Designing a minibinder for an Acinetobacter DUF2867 domain-containing protein

The target is a DUF2867 domain-containing protein from Acinetobacter.

Target sequence: MPLNIKYLPVYTYKEEHHLNIKASPEQIMKAVLNYSANDDSLFRYAIALREFPKKLFYKEKRSEILFGLDHFTLLEQLDHQEVIWGLVGQFWKADYGLVNIPDGSSFLEFQHENHAKLTLYFSIQKIDEEYTCLTTETRVFCIDRKALLKFRPYWYLIRPVSGWIRRRLLLQIQKNIQNHI

Starting binder sequence: SKQEEFEKELLELVKELLELVDKIRKEGLNEETFKELAEIYKKMEKLMDEVDDSIDDDDDDEFYFIFFFIAHSVRMITQILMFLYVLKKKRRR

Predicted structure:
Amino acid sequence: MPLNIKYLPVYTYKEEHHLNIKASPEQIMKAVLNYSANDDSLFRYAIALREFPKKLFYKEKRSEILFGLDHFTLLEQLDHQEVIWGLVGQFWKADYGLVNIPDGSSFLEFQHENHAKLTLYFSIQKIDEEYTCLTTETRVFCIDRKALLKFRPYWYLIRPVSGWIRRRLLLQIQKNIQNHI
Amino acid sequence: SKQEEFEKELLELVKELLELVDKIRKEGLNEETFKELAEIYKKMEKLMDEVDDSIDDDDDDEFYFIFFFIAHSVRMITQILMFLYVLKKKRRR
Repeated sequence: MPLNIKYLPVYTYKEEHHLNIKASPEQIMKAVLNYSANDDSLFRYAIALREFPKKLFYKEKRSEILFGLDHFTLLEQLDHQEVIWGLVGQFWKADYGLVNIPDGSSFLEFQHENHAKLTLYFSIQKIDEEYTCLTTETRVFCIDRKALLKFRPYWYLIRPVSGWIRRRLLLQIQKNIQNHI
Repeated sequence: SKQEEFEKELLELVKELLELVDKIRKEGLNEETFKELAEIYKKMEKLMDEVDDSIDDDDDDEFYFIFFFIAHSVRMITQILMFLYVLKKKRRR
């Protein structure tokens, strides 16, 4: 059973992108696991933009604001084939209303109203001797009507940007492999 | 009604933002217009929280969809403009 189906079989929204990379599955998984938003200047600005209001309005200390995947929970990894992260919160809020999810079991069991669940999934499938397909997929499940009412308009606004960011992420991973980092 | 009150508050913030955008085009992004953007952002966040707290299972979905679509748009625009100001200041010598 693919990990995206295992952890979030029902979803409200899904976004998928892929890229064929001249590398082994092992090289790609290493690059995915070591990926940092700080490797891409555009991602640094996008994350800084997203986190900017917390610094300005909520008096959070600079050292407490994290960039990248730090809030995501690694749910499971299968060798060099699949890896999946999870996030739970009220993503339509400025502070995202993030819930602390310690592991995959807690992610599966979470069903509190007025929340959404998100998975960030990577699948690596060897095509031939030279090329491997890296697929990234984001799933979002709105647990109830209140969550859907607030998330749906937000999703329509961010979807074009989100898709562009996902494609750029794949290209940066390819670049990192080609530079042997 | 509550929804009519929320709608009136939303439209006032939209009007405030449109007037401020016009001011920014004429006078530029500066400390004064940055502070005005920050006020609109805070007012919109407060309004969104109040509306969120008032959502009832019996309420019409269409009002909330339109409300949050516009509210997210206003918040997003103000956030982008404030961030551009900060970037401009950081590149200053």

All structures and binding effects here are computed, not measured, and may be mistaken.

1. If Tyr41 to Phe and Asp56 to Glu go into the starting binder, is the complex predicted to be more or less stable? More stable. In the binder's second helix, Phe41 lacks tyrosine's hydroxyl but still rests against the target's Pro53 and Phe57, and it also reaches Ala94. In the following loop, Glu56 keeps the backbone hydrogen bond to the target's Arg145. Elsewhere, binder Asp52 gains a backbone hydrogen bond with target Lys146. Neither mutation can be credited alone, and both carry forward as the baseline, the design to beat.

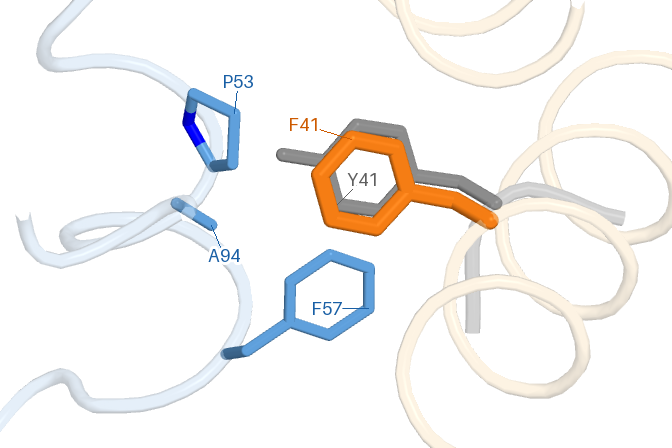
Tyr41 to Phe beside the target's Pro53, Phe57 and Ala94, with the old side chain gray, the new one orange and target residues blue. Here and below, any dashes link polar atoms that lie close in one sampled model; the text follows the consensus of the predictions, so the two can differ.

2. Does a variant with Phe68 to Ile and His72 to Gln at least match the baseline's predicted binding? No, it falls short. Both positions lie in the binder's third helix. Ile68 still meets the target's Lys150 and Pro153. His72 nestles among the target's Trp92, Pro153, Tyr154 and Leu157 and hydrogen-bonds to the Lys150 backbone, whereas Gln72 keeps only the Tyr154 contact and bonds to the Trp92 backbone instead. Binder Ile55 and Tyr64 also lose target Leu149. Giving up flat rings may leave this surface less well covered.

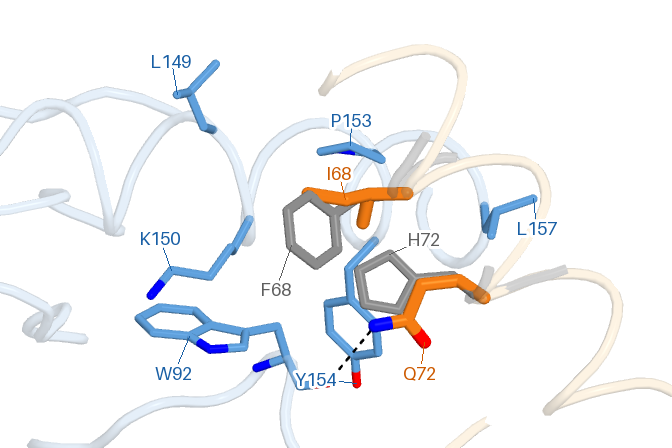
His72 to Gln and Phe68 to Ile, with the target's Trp92, Lys150, Pro153 and Tyr154.

3. Are Arg75 to Ile and Met82 to Arg predicted to reinforce the interaction? No, they likely undermine it badly. In the third helix, Arg75 hydrogen-bonds to the backbone of the target's Trp92, which an isoleucine side chain cannot do, and Ile75 merely grazes target Arg50. Met82 lies against target Phe52, while Arg82 shifts to Pro53. Binder His72 also loses its bond to the target's Lys150 backbone. Lost hydrogen bonds and a charge placed on a hydrophobic patch could both contribute.

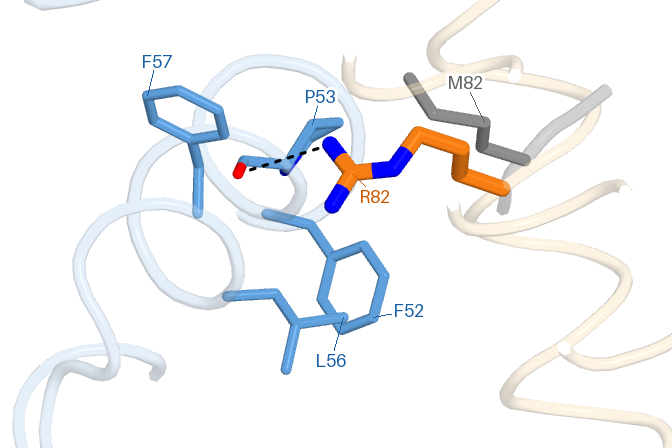
Met82 to Arg, with the target's Phe52, Pro53, Leu56 and Phe57.

4. Would Phe41 to Arg make the modelled complex more or less stable? Less stable. Arg41 still touches the target's Phe57 but gives up Pro53 and Ala94. Farther off, binder Asp52 loses its backbone bond with target Lys146, and Ile55 loses target Leu149. This lone mutation suggests that a flexible, charged side chain suits these nonpolar neighbours less well than an aromatic ring.

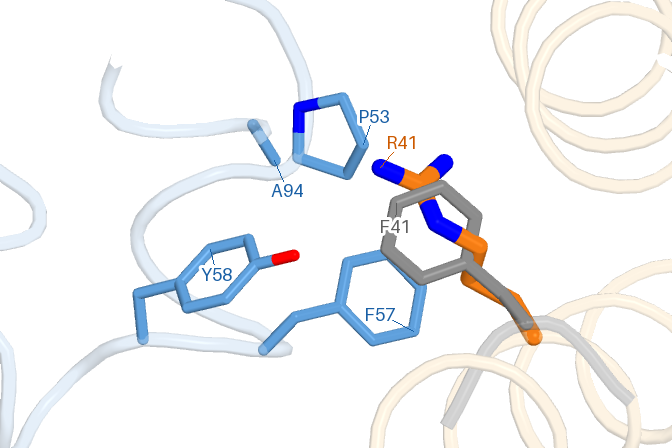
Phe41 to Arg, with the target's Pro53, Phe57, Tyr58 and Ala94.

5. With Glu45 to Ile and Asp52 to His, is the binder expected to be at least as good as the baseline? No, it falls far short. Both sit in the second helix, where position 45 only brushes the target with either side chain. Asp52 forms salt bridges with the target's Lys146 and Lys150. His52 stays against those lysines and keeps a hydrogen bond to target Asn114, but the salt bridges vanish. Binder Arg75 also loses its bond to target Trp92. Removing a negative charge beside lysines is a plausible cause, though it is not tested alone.

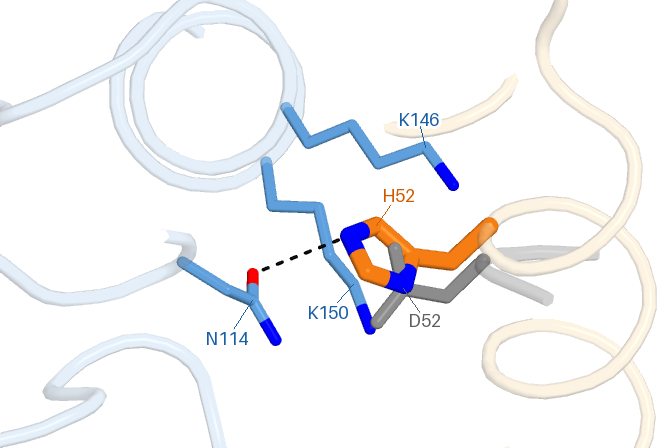
Asp52 to His, with the target's Asn114, Lys146 and Lys150.

6. Are Phe65 to Leu and Phe68 to Val likely to strengthen the modelled interaction? No, they likely weaken it greatly. In the third helix, Phe65 spans the target's Arg152, Pro153 and Tyr156, while Leu65 trades Tyr156 for Leu149. Val68 keeps the same target partners as Phe68, Lys150 and Pro153. So small a change in partners hardly explains the drop, but smaller side chains probably bury less of this target helix than the rings do.

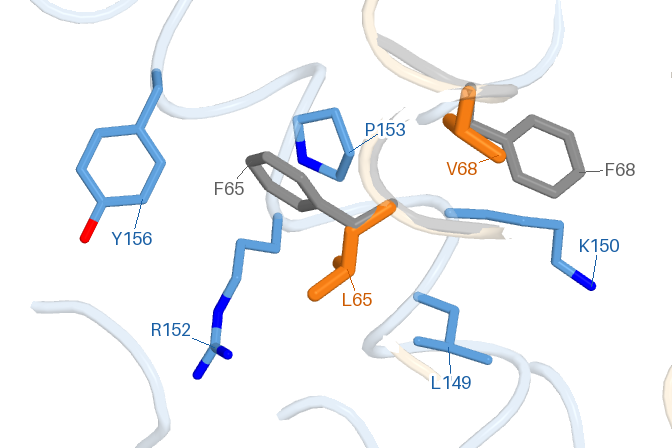
Phe65 to Leu and Phe68 to Val, with the target's Leu149, Lys150, Arg152, Pro153 and Tyr156.

7. If the binder takes Tyr64 to Arg and Met76 to Ile, does predicted stability rise or fall? It falls sharply. In the baseline, these third-helix residues make hydrophobic contacts, Tyr64 with the target's Leu149 and Met76 with its Leu157. The variant cannot be placed reliably on the target, so its contacts are unknown. Arginine might be repelled by the target's nearby basic residues, and branched isoleucine might fit less well than pliable methionine, but both ideas are conjecture.

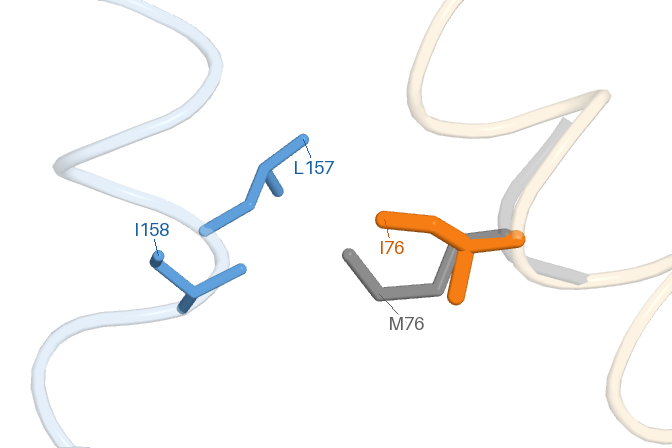
Met76 to Ile, with the target's Leu157 and Ile158.

8. Does His72 to Tyr give predicted binding at least equal to the baseline's? Yes, and it surpasses it by a wide margin. Tyr72 retains contact with the target's Trp92, Pro153 and Tyr154, along with the hydrogen bond to the Lys150 backbone. It lets go of Leu157 and now also leans against Lys150. A larger aromatic ring that can still donate a hydrogen bond seems to fill this site better, which also fits the setback with glutamine in round 2. Tyr72 joins Phe41 and Glu56 in the new baseline.

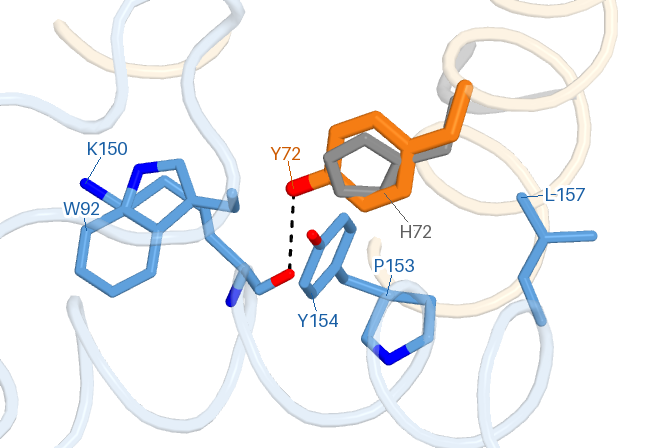
His72 to Tyr, with the target's Trp92, Lys150, Pro153, Tyr154 and Leu157.

9. Is the predicted interaction reinforced by Phe41 to Val and Arg75 to Tyr? No, it is likely undermined. Val41 loses the target's Pro53 and Phe57, apparently being too short to reach them. Tyr75 only skims target Pro53 and Ala94, without arginine's bond to the Trp92 backbone. Binder Met76 gains target Tyr154, but Tyr72 loses target Trp92. Either mutation could be responsible, and both echo earlier losses at these positions.

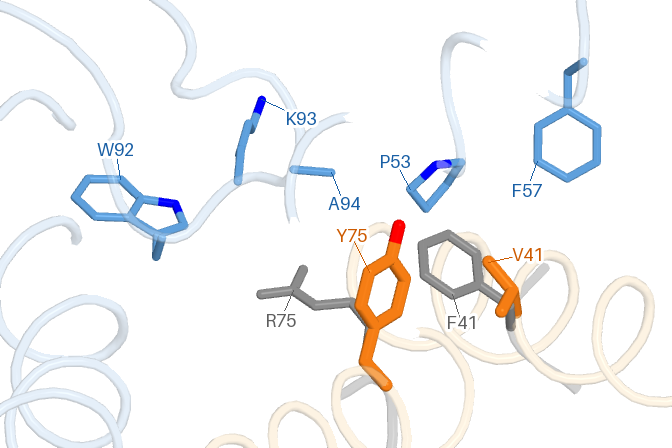
Arg75 to Tyr and Phe41 to Val, with the target's Pro53, Phe57, Trp92 and Ala94.

10. With Asp57 to Glu and Arg92 to Asn in the binder, is the computed complex more or less stable? About equally stable. Loop position 57 makes only glancing contact with the target's Arg145 as either acid. Binder position 92, at the end of the third helix, has no lasting contact before or after. With little at stake at the interface, the baseline stays.

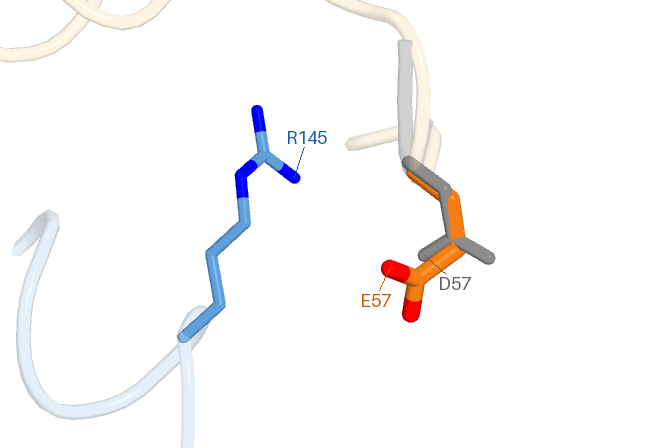
Asp57 to Glu, with the target's Arg145.

11. Does a variant with Phe41 to Tyr and Glu56 to Asp meet the baseline's standard of predicted binding? Yes, it matches it. Either ring at 41 covers the target's Pro53 and Phe57, and either acid at 56 makes the backbone bond to target Arg145. These mutations undo round 1, whose advantage is therefore not evident once Tyr72 is present. The contacts do not show why. The baseline keeps Phe41 and Glu56.

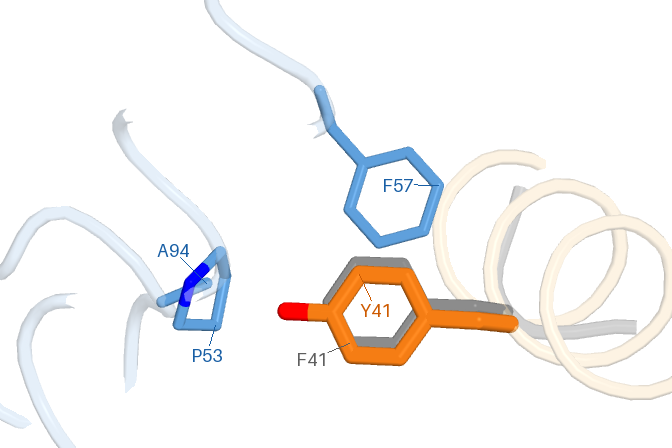
Phe41 to Tyr, with the target's Pro53, Phe57 and Ala94.

12. Is Phe83 to Trp expected to tighten the interaction? No, it likely leaves it as is. Late in the third helix, Trp83 sits against the same target residues as phenylalanine: Ala48, Leu49 and Phe52. Binder Gln79 loses its hydrogen bond to the target's Leu49 backbone. The patch seems to accept a bigger ring without rewarding it, and Phe83 remains.

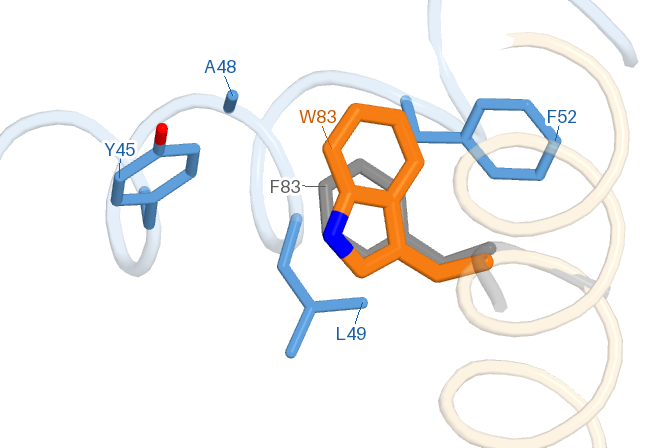
Phe83 to Trp, with the target's Tyr45, Ala48, Leu49 and Phe52.

13. Would Asp57 to Glu and Asp59 to Phe make the predicted complex more or less stable? Neither, as it is about equally stable. In the binder's loop, Glu57 drifts from the target's Arg145, and positions 56 and 59 both lose their backbone bonds to it. However, binder Asp58 forms a salt bridge with that arginine, and Ile55 gains target Lys150. The acidic loop appears able to swap one contact for another. The baseline is unchanged.

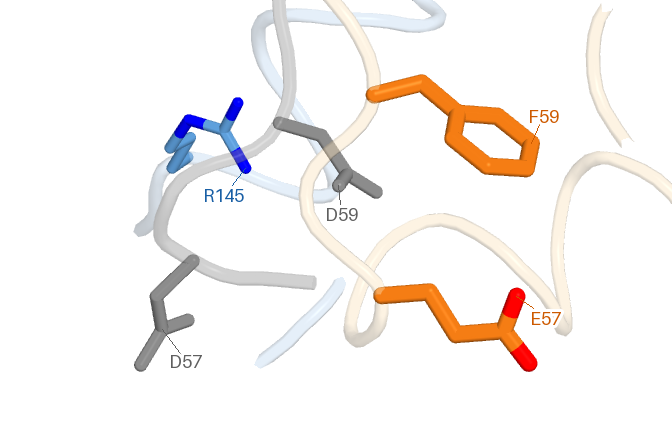
Asp59 to Phe and Asp57 to Glu, with the target's Arg145.

14. Does the Ile40 to Val variant keep up with the baseline in predicted binding? Yes, it is level with it. Neither side chain at this second-helix position is in sustained contact with the target, so trimming one carbon probably matters little. Ile40 is retained.

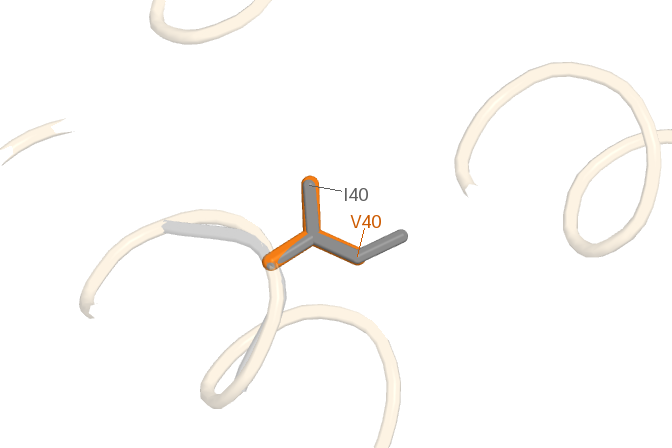
Ile40 to Val, with no target residue near enough to be drawn.

15. Are Glu56 to Gln and Asp61 to Ser predicted to reinforce binding? No, they likely leave it about the same. Gln56 preserves the backbone bond to the target's Arg145, which needs no side-chain charge. Early in the third helix, Ser61 gives up aspartate's salt bridge with Arg145 and only just reaches target Leu149, which binder Ile55 loses. That salt bridge appears dispensable, perhaps because other acids remain nearby. Neither mutation is adopted.

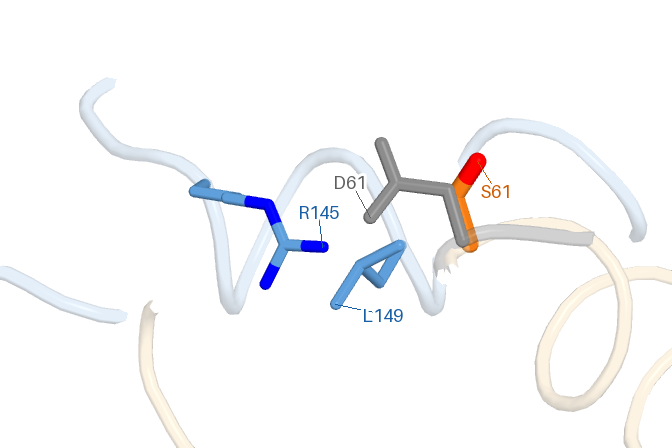
Asp61 to Ser, with the target's Arg145 and Leu149.

The best design overall is the one from round 8, carrying Tyr41 to Phe, Asp56 to Glu and His72 to Tyr. It is predicted to bind far better than the starting binder, and its interface is modelled with confidence.

Final binder sequence: SKQEEFEKELLELVKELLELVDKIRKEGLNEETFKELAEIFKKMEKLMDEVDDSIEDDDDDEFYFIFFFIAYSVRMITQILMFLYVLKKKRRR

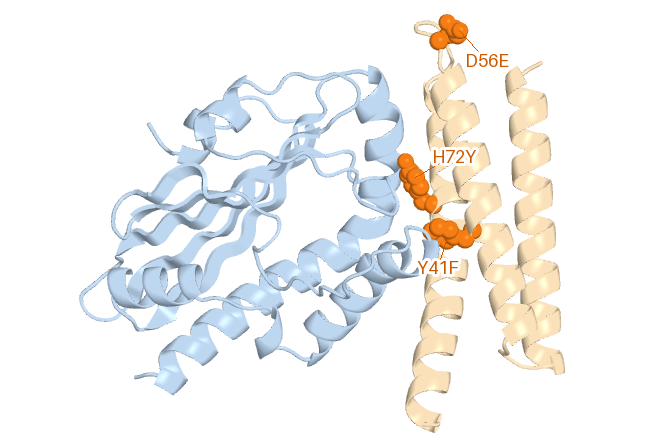
The whole final complex, with the target pale blue, the binder pale orange and the side chains that differ from the start as orange spheres.

The predictions favor a binder that covers the target's helices with large aromatic and hydrophobic side chains. The clearest preference is tyrosine at binder position 72, set among the target's Trp92, Pro153 and Tyr154 and bonded to the Lys150 backbone. Position 41 favors phenylalanine or tyrosine against target Pro53 and Phe57, and position 83 accepts phenylalanine or tryptophan against target Ala48, Leu49 and Phe52.

On the evidence of paired mutations only, the predictions also favor keeping the binder's Tyr64, Phe65, Phe68, Met76 and Met82 for nonpolar contact, Asp52 beside the target's lysines, and Arg75 for its bond to the target's Trp92 backbone. Binder positions 40, 56, 57, 59, 61 and 92 tolerate the changes tried. The changes to avoid are shrinking the interface rings, putting arginine against hydrophobic target residues, and stripping the charged side chains from binder positions 52 and 75.